# Designing a minibinder against a PIN domain protein

This site asked a small helical binder to cover aromatic and aliphatic side chains while accommodating the charged groups beside them. The target was a predicted nucleic acid-binding protein from Actinomycetes that contains a PIN domain.

Target sequence, possibly one domain of the protein: MTYSVVLDTRVLYPAYLRDTLLRLAEAGLFRPLWSADILDELDRNLIRAGIPAQVVRRLVAEMRLAFEDAEVIGYQPLIPTVTCDEKDRHVLAAGVCVGANALVTFNAKDFPADSREPYDIELLTPDIFLLGCWMRHPELSFERCASKLTATSAIPEPYRD

Starting binder, 63 residues: MSEMLQAFASYTEENRERLRAYTDEDKEDLLQLLYRIYTKKFGEPATEESFQEMRRIFYSILR

This is the structural model for those sequences.
């Protein structure tokens, strides 16, 4: 079974990190998980950063197409049952809903151990998660994984500058 | 040049065009992330001096 990982908005927001994570997921190193709440927040934050809405919509659509099984549905009733900070409860609830193995976030303080230990969900920062991928798959080193996905980009052929 | 810095330089060279397309803020954030990954991978201590050396290599390649 593929190791499943909830990716929160802050982890998907920077292009360099999103590109790296999704390339590793497409290579089969882990199963990415997100929710409509996560993707909606990503959409809003990218638009606020000045990216045209049509471009953001295309990006989100491509993420959904590339990872058809990534979207968690039905987690909302679990939101009031988790004990982390209210703004982050939907992220943890999504992971609980599907029995995710891990949650990757920049801010471990948002998901205290007592909030996630009942559900056996590991908390990883991006550097620790990526190092783990590299150590488990040395033949698919960080360098090689990043290069491998360039040839299978979802960018449409006629769209280029 | 240490084994860590050689591996880092090789990664940066191989991905030069993709990395050059990021904003200056994203490049700096990526450098911080890569530094944490590489020091742990190679068992090197995290020091200001080694960070500044990696930073110099990074931006030299991406220039």
């Amino acid at each position: 079974m593929t190791y499943s990982v909830v990716l929160d908005t802050r982890v998907l927001y920077p292009a360099y990190l999103r590109d790296t994570l999704l390339r590793l997921a497409e290579a089969g190193l882990f199963r990415p998980l997100w929710s409509a709440d996560i993707l909606d927040e990503l959409d809003r934050n990218l638009i606020r950063a000045g990216i045209p809405a049509q471009v953001v919509r295309r990006l989100v659509a491509e993420m959904r197409l590339a990872f058809e099984d990534a979207e968690v549905i039905g987690y909302q009733p679990l939101i009031p049952t988790v004990t982390c900070d209210e703004k982050d409860r939907h992220v943890l609830a999504a992971g609980v809903c599907v029995g995710a193995n891990a949650l990757v976030t920049f801010n471990a303080k948002d998901f205290p151990a007592d909030s996630r230990e009942p559900y056996d969900i590991e908390l990883l920062t991006p550097d620790i998660f990526l190092l783990g991928c590299w150590m488990r798959h040395p033949e698919l080193s960080f360098e090689r994984c990043a290069s491998k996905l360039t040839a299978t980009s979802a960018i449409p052929e006629p769209y280029r500058d | 040049m240490s084994e860590m810095l050689q591996a880092f330089a090789s990664y940066t060279e191989e991905n030069r065009e993709r990395l050059r397309a990021y904003t200056d803020e994203d490049k700096e954030d990526l450098l911080q992330l890569l530094y944490r990954i590489y020091t742990k991978k190679f068992g090197e201590p995290a020091t200001e001096e080694s960070f500044q050396e990696m930073r110099r290599i990074f931006y030299s390649i991406l220039r």

All structures and effects on binding described here were computed, and none was measured.

In the starting model, the binder's second helix ran from target Y16 past the acidic D127 to a hydrophobic patch of L130, L131, W134 and F142. Its first helix also reached target F142, and the connecting loop met target A15, Y16 and D19. A script chose the replacements, and each candidate was built from and compared with the best design so far, called the template.

## The surface around target W134 and F142

The first candidate combined A7N, Y11W and K41M and came out far behind in the prediction. In helix 1, binder A7 had grazed target E143 and Y11 had rested against F142 and E143, while K41 in helix 2 had lain on target L131 and W134. The new binder could not be placed reliably, so the responsible replacement was unclear.

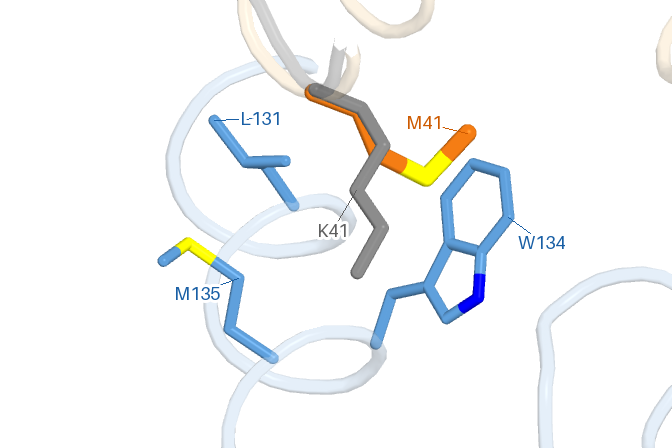
K41M overlaid on the template's pose near target L131, W134 and M135, with the old side chain gray, the new one orange and target residues blue. Here and below, any dashes link polar atoms that lie close in one sampled model; some don't hold up in repeat predictions, and the text doesn't count them.

Y11E, E14K and F42L together fell far behind in the prediction. Binder E14 had sat near the like charge of target E143, which a lysine might have suited. However, the candidate also removed the rings of binder Y11, on target F142, and binder F42, at the fringe of target W134. No dependable pose emerged, and the lost aromatic surface may have outweighed any electrostatic relief.

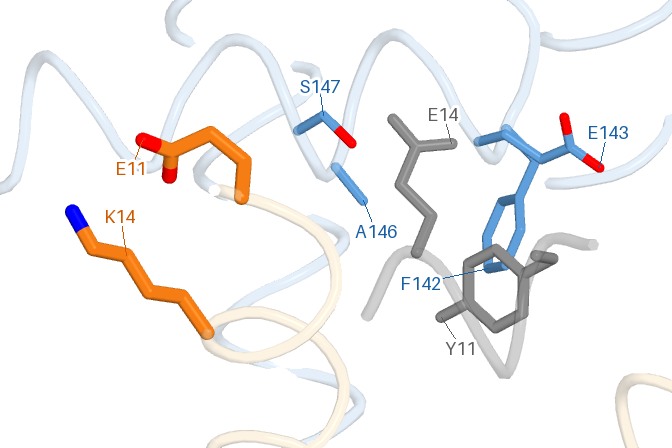
Y11E and E14K overlaid on the template's pose near target F142 and E143.

## The contacts with target Y16 and D127

L30F alone put the next candidate far ahead in the prediction, and it became the template. Both leucine and phenylalanine at this helix 2 position lay against target Y16, and binder L33 now joined that contact. A broad, flat ring probably fitted the tyrosine better than a branched aliphatic chain did.

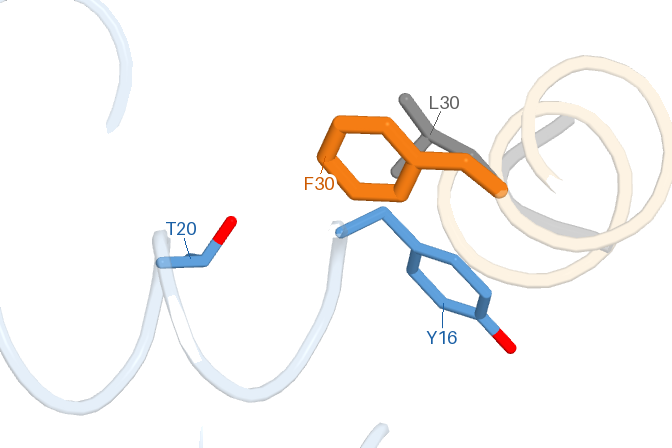
L30F beside target Y16 and T20.

With Y22E and R36N, the design came out far behind in the prediction. Binder Y22, in the loop, had covered target A15 and Y16 and hydrogen-bonded to D19, while binder R36 in helix 2 had formed a salt bridge with target D127. The model found no convincing placement. Glutamate would bring an acid toward target D19 and asparagine would remove a charge pair, so either could have contributed.

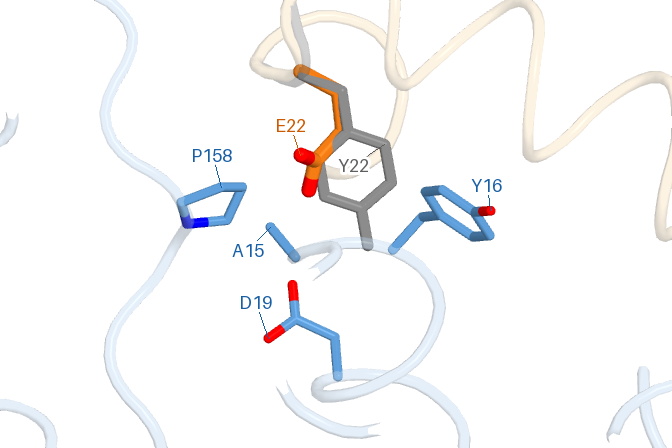
Y22E overlaid on the template's pose near target A15, Y16 and D19.

The pairing of Y35H and K40A landed far behind in the prediction. Binder position 35 had no consistent target contact in either form. Binder K40 had paired with target D127 and lain along I128 and L131, whereas alanine kept only L131. The binder shifted, bringing its R18 onto target D19 but losing other helix 2 contacts with target P126, D127 and F142.

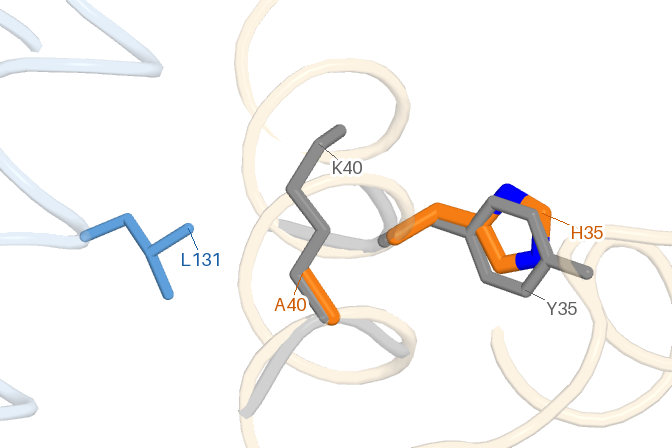
K40A and Y35H with target L131, the template overlaid on the new pose.

## Helix 2 along the hydrophobic patch

I37L with K41R came out ahead in the prediction, and both were carried forward. Binder L37 kept the isoleucine's contacts with target D127, L130, L131 and W134 and also reached F142. Binder R41 stayed on target W134, exchanged L131 for M135 and formed a salt bridge with E143. Elsewhere, binder F42 settled onto target W134, while binder K40 lost its bridge to D127. Fuller packing and the new charge pair were both plausible causes, but their shares could not be separated.

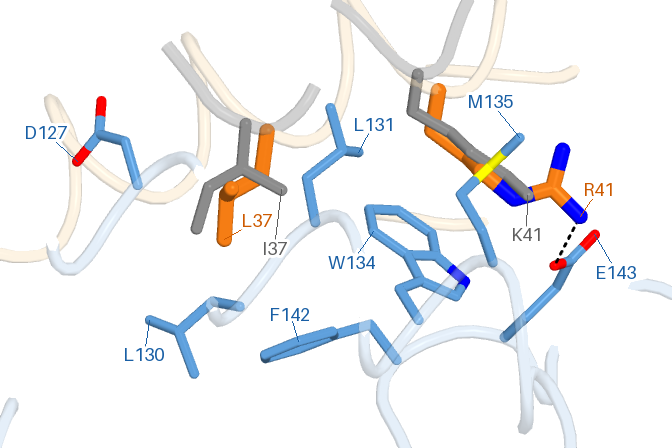
I37L and K41R among target D127, L130, L131, W134, M135, F142 and E143.

A candidate carrying A21G, Y35H and Y38F moved ahead in the prediction and became the template. Binder positions 21 and 35 made no lasting contact with the target. At position 38, phenylalanine stayed on target W134 but gave up the tyrosine's packing and backbone hydrogen bond with target F142. These contacts did not explain the gain. The presence of Y35H here did suggest that K40A had caused the earlier setback.

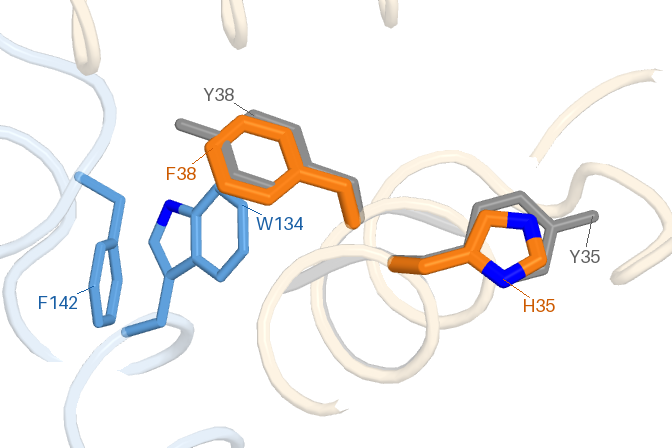
Y38F and Y35H with target W134 and F142.

R41W left the design far behind in the prediction. Tryptophan spread across target W134, M135, P138 and F142 but could not keep the salt bridge to E143. Binder Y11 and L37 also lost target F142, and binder F42 lost W134. The bulky ring apparently won its contacts at the expense of its neighbours and of a useful charge.

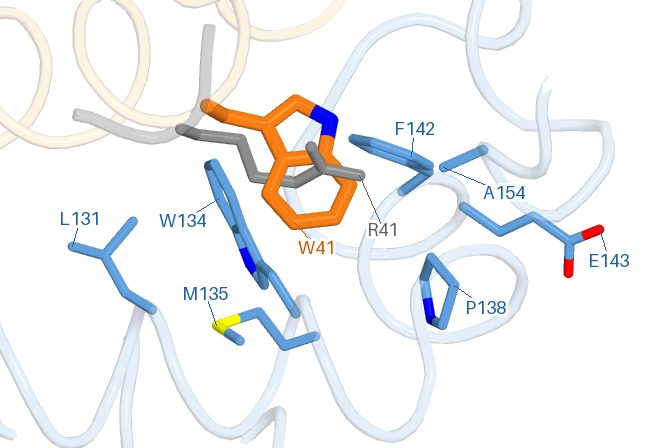
R41W near target W134, M135, P138, F142 and E143.

Together, R36M and L37F came out far behind in the prediction. Methionine lay against target L131 in place of the arginine's bridge to D127. Phenylalanine retained target L130, W134 and F142 but lost D127 and L131. The pose shifted, and binder F38 and F42 both left target W134. Lost charge, excess bulk or both could have been responsible.

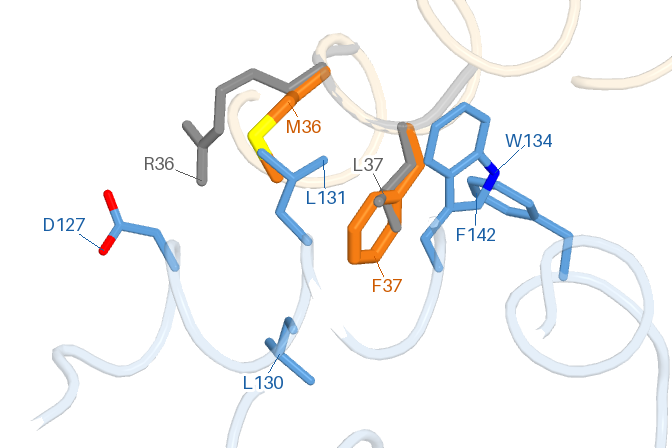
L37F and R36M near target D127, L130, L131, W134 and F142, the template overlaid on the new pose.

The combination of F30L, F38Y and S60E fell far behind in the prediction. The restored leucine and tyrosine still met target Y16 and W134, respectively, and position 60 in helix 3 had no stable target contact. Yet the binder moved, and its L37 lost target D127 and F142. Undoing L30F was a likely contributor, given its earlier effect alone, though this candidate did not isolate it.

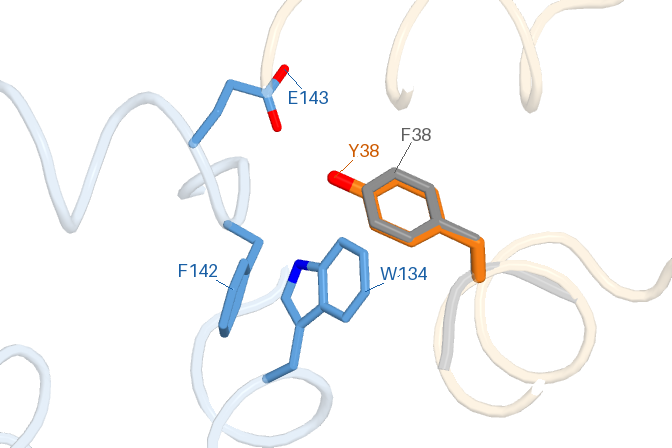
F38Y near target W134, F142 and E143, the template overlaid on the new pose.

D26P, D29P and L37I gave a candidate that trailed far behind in the prediction. Both binder aspartates had leaned on target Y16, but P26 only brushed it and P29 held no contact. Binder I37 lacked the leucine's contact with target L131. In the shifted pose, new contacts formed around target P14, A15 and D19, while binder L33 left Y16. Prolines lack a backbone amide hydrogen and may have distorted the start of helix 2.

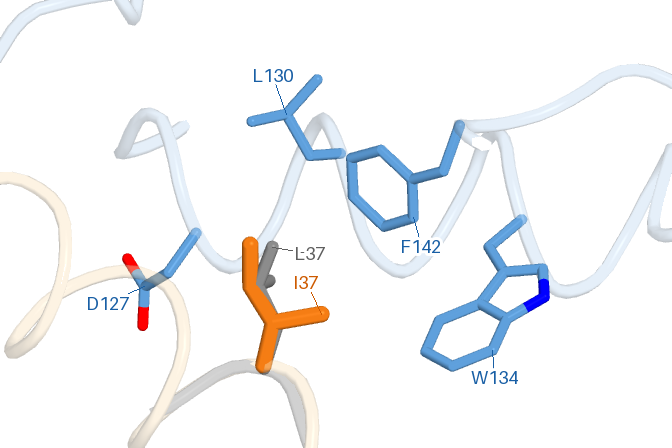
L37I near target D127, L130, W134 and F142, the template overlaid on the new pose.

## The rim of the site

R36H on its own came out behind in the prediction. Histidine still touched target D127, with a hydrogen bond in place of the salt bridge, and binder L37 lost target F142. A shorter, mostly neutral side chain seemed an incomplete substitute for arginine opposite this acid.

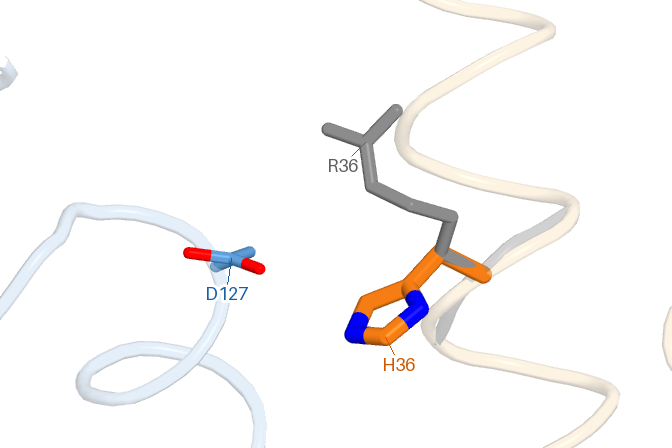
R36H beside target D127, the template overlaid on the new pose.

S10I finished about level in the prediction and was not kept. The serine in helix 1 had made no regular target contact, and isoleucine only skimmed target L149. Binder Y22 added packing against target D19, but the extra contact was apparently too marginal to matter.

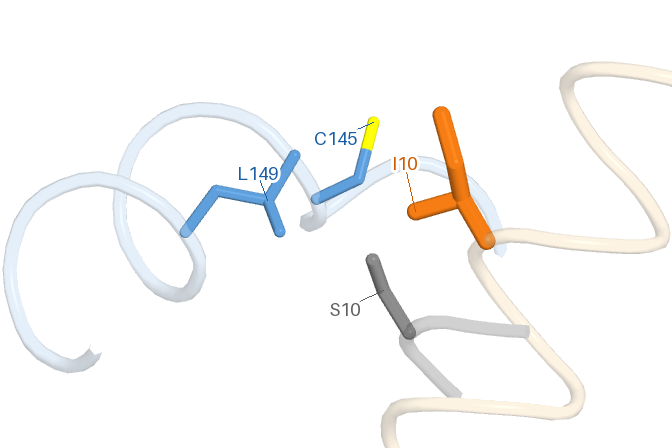
S10I near target C145 and L149.

The charge reversal R18D ended far behind in the prediction. Binder R18 in helix 1 had lain against target R23 despite their like charges, and aspartate formed salt bridges with both R23 and R160. The binder shifted, however, and its L37 and F42 lost target W134. The new attraction may have drawn it away from more valuable hydrophobic packing.

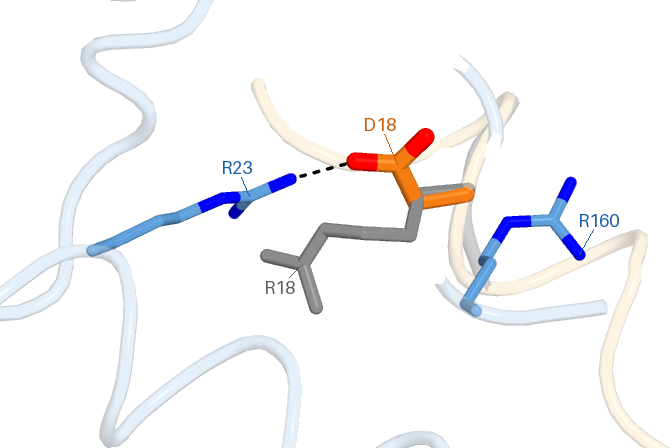
R18D near target R23 and R160, the template overlaid on the new pose.

## The side chains facing target Y16 and F142

F30N, L33F and R36K jointly came out far behind in the prediction. Binder N30 still touched target Y16, and F33 extended from Y16 to L17, P126, D127 and L130. Binder K36 met target D127 without a salt bridge, which K40 took over while leaving target L131. Binder D26 lost target Y16 and F42 lost W134. The wider reach at position 33 evidently did not compensate for the other changes.

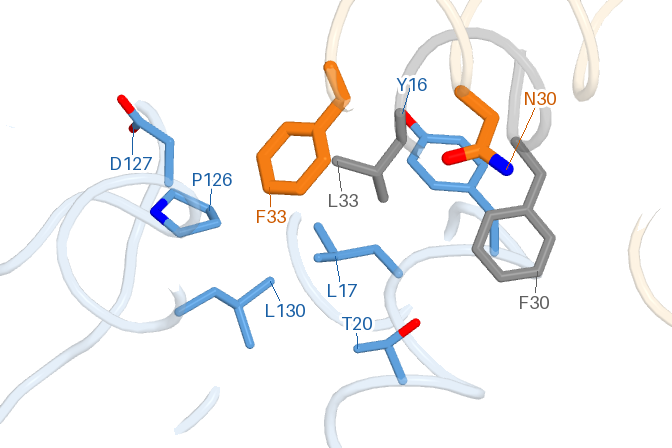
L33F and F30N among target Y16, L17, P126, D127 and L130.

With Y11L alone, the candidate dropped far behind in the prediction. The tyrosine had rested on target F142, whereas leucine met M135 in a different binding pose. This suggested that the tyrosine helped set the binder's orientation in a way a smaller aliphatic group could not.

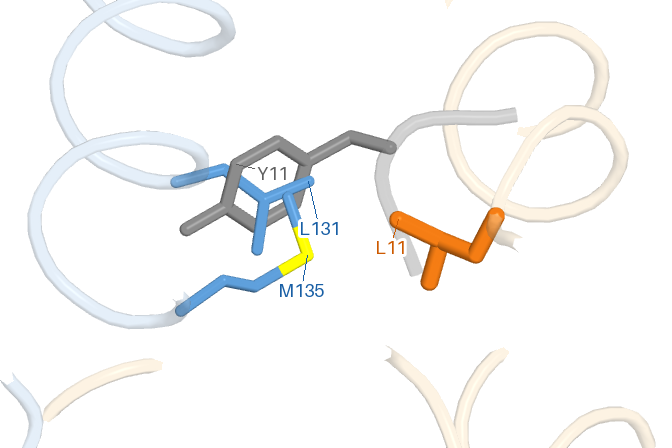
Y11L near target L131 and M135, the template overlaid on the new pose.

Y11W and F38S placed the design far behind in the prediction. One enlarged the ring that had faced target F142, and the other removed a ring from target W134. No trustworthy pose resulted. Both candidates containing Y11W had fared this way, but each carried other replacements, so tryptophan's own effect remained unresolved.

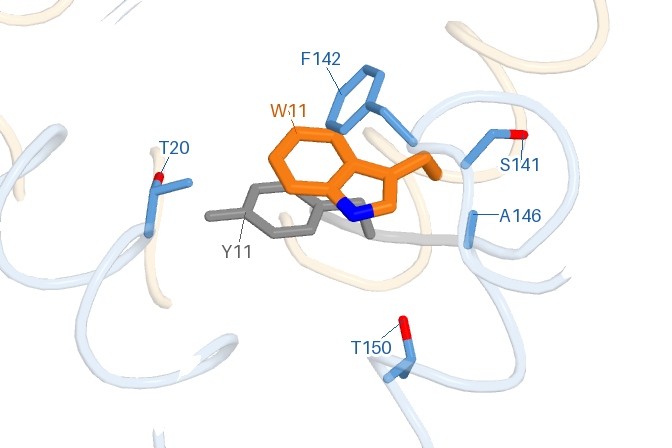
Y11W with target T20, S141, F142, A146 and T150.

The single replacement F30I came out far behind in the prediction. Binder F30 had sat against target Y16, and with isoleucine the complex could no longer be modelled with confidence. Alongside the leucine result, this implied that hydrophobicity alone was insufficient and that the ring's shape mattered.

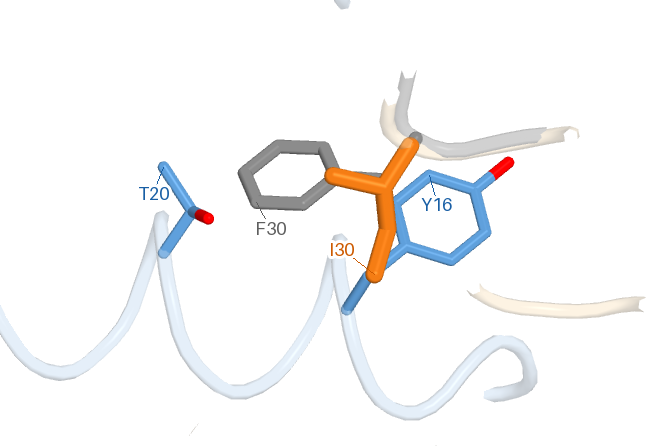
F30I overlaid on the template's pose near target Y16 and T20.

## The interface as a whole

The best design was the template established by A21G, Y35H and Y38F, which also carried L30F, I37L and K41R. It came out far ahead of the start in the prediction, with a confidently modelled interface.

Final sequence: MSEMLQAFASYTEENRERLRGYTDEDKEDFLQLLHRLFTKRFGEPATEESFQEMRRIFYSILR

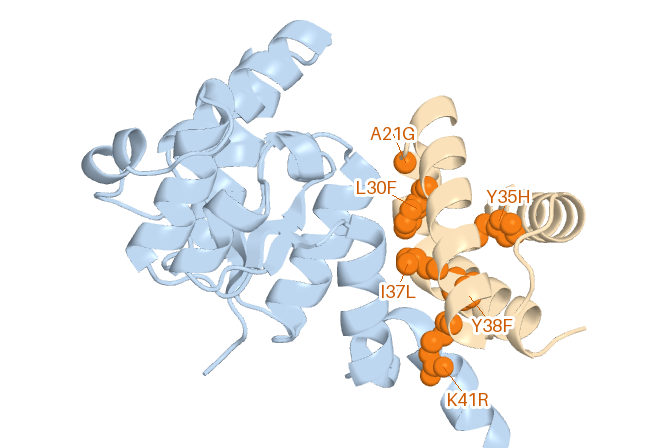
The final complex, with the target pale blue, the binder pale orange and side chains that differ from the start as orange spheres.

The predictions favored a binder that held two hydrophobic areas at once. At target Y16, they preferred phenylalanine at binder position 30, the clearest single gain, surrounded by Y22, D26, D29 and L33. Around target W134 and F142, the favored arrangement had tyrosine at binder position 11, leucines at 34 and 37, and phenylalanines at 38 and 42, although only position 11 among these was tested alone. Arginines at binder positions 36 and 41 were the preferred partners for target D127 and E143.

The predictions disfavored aliphatic substitutes for the rings at binder positions 11 and 30, histidine at 36, tryptophan at 41 and aspartate at 18. On weaker evidence from combined replacements, they also argued against an acid at 22, alanine at 40 and prolines early in helix 2. Added contacts and salt bridges were generally a poor trade when they loosened the binder's modelled packing on target Y16, W134 or F142.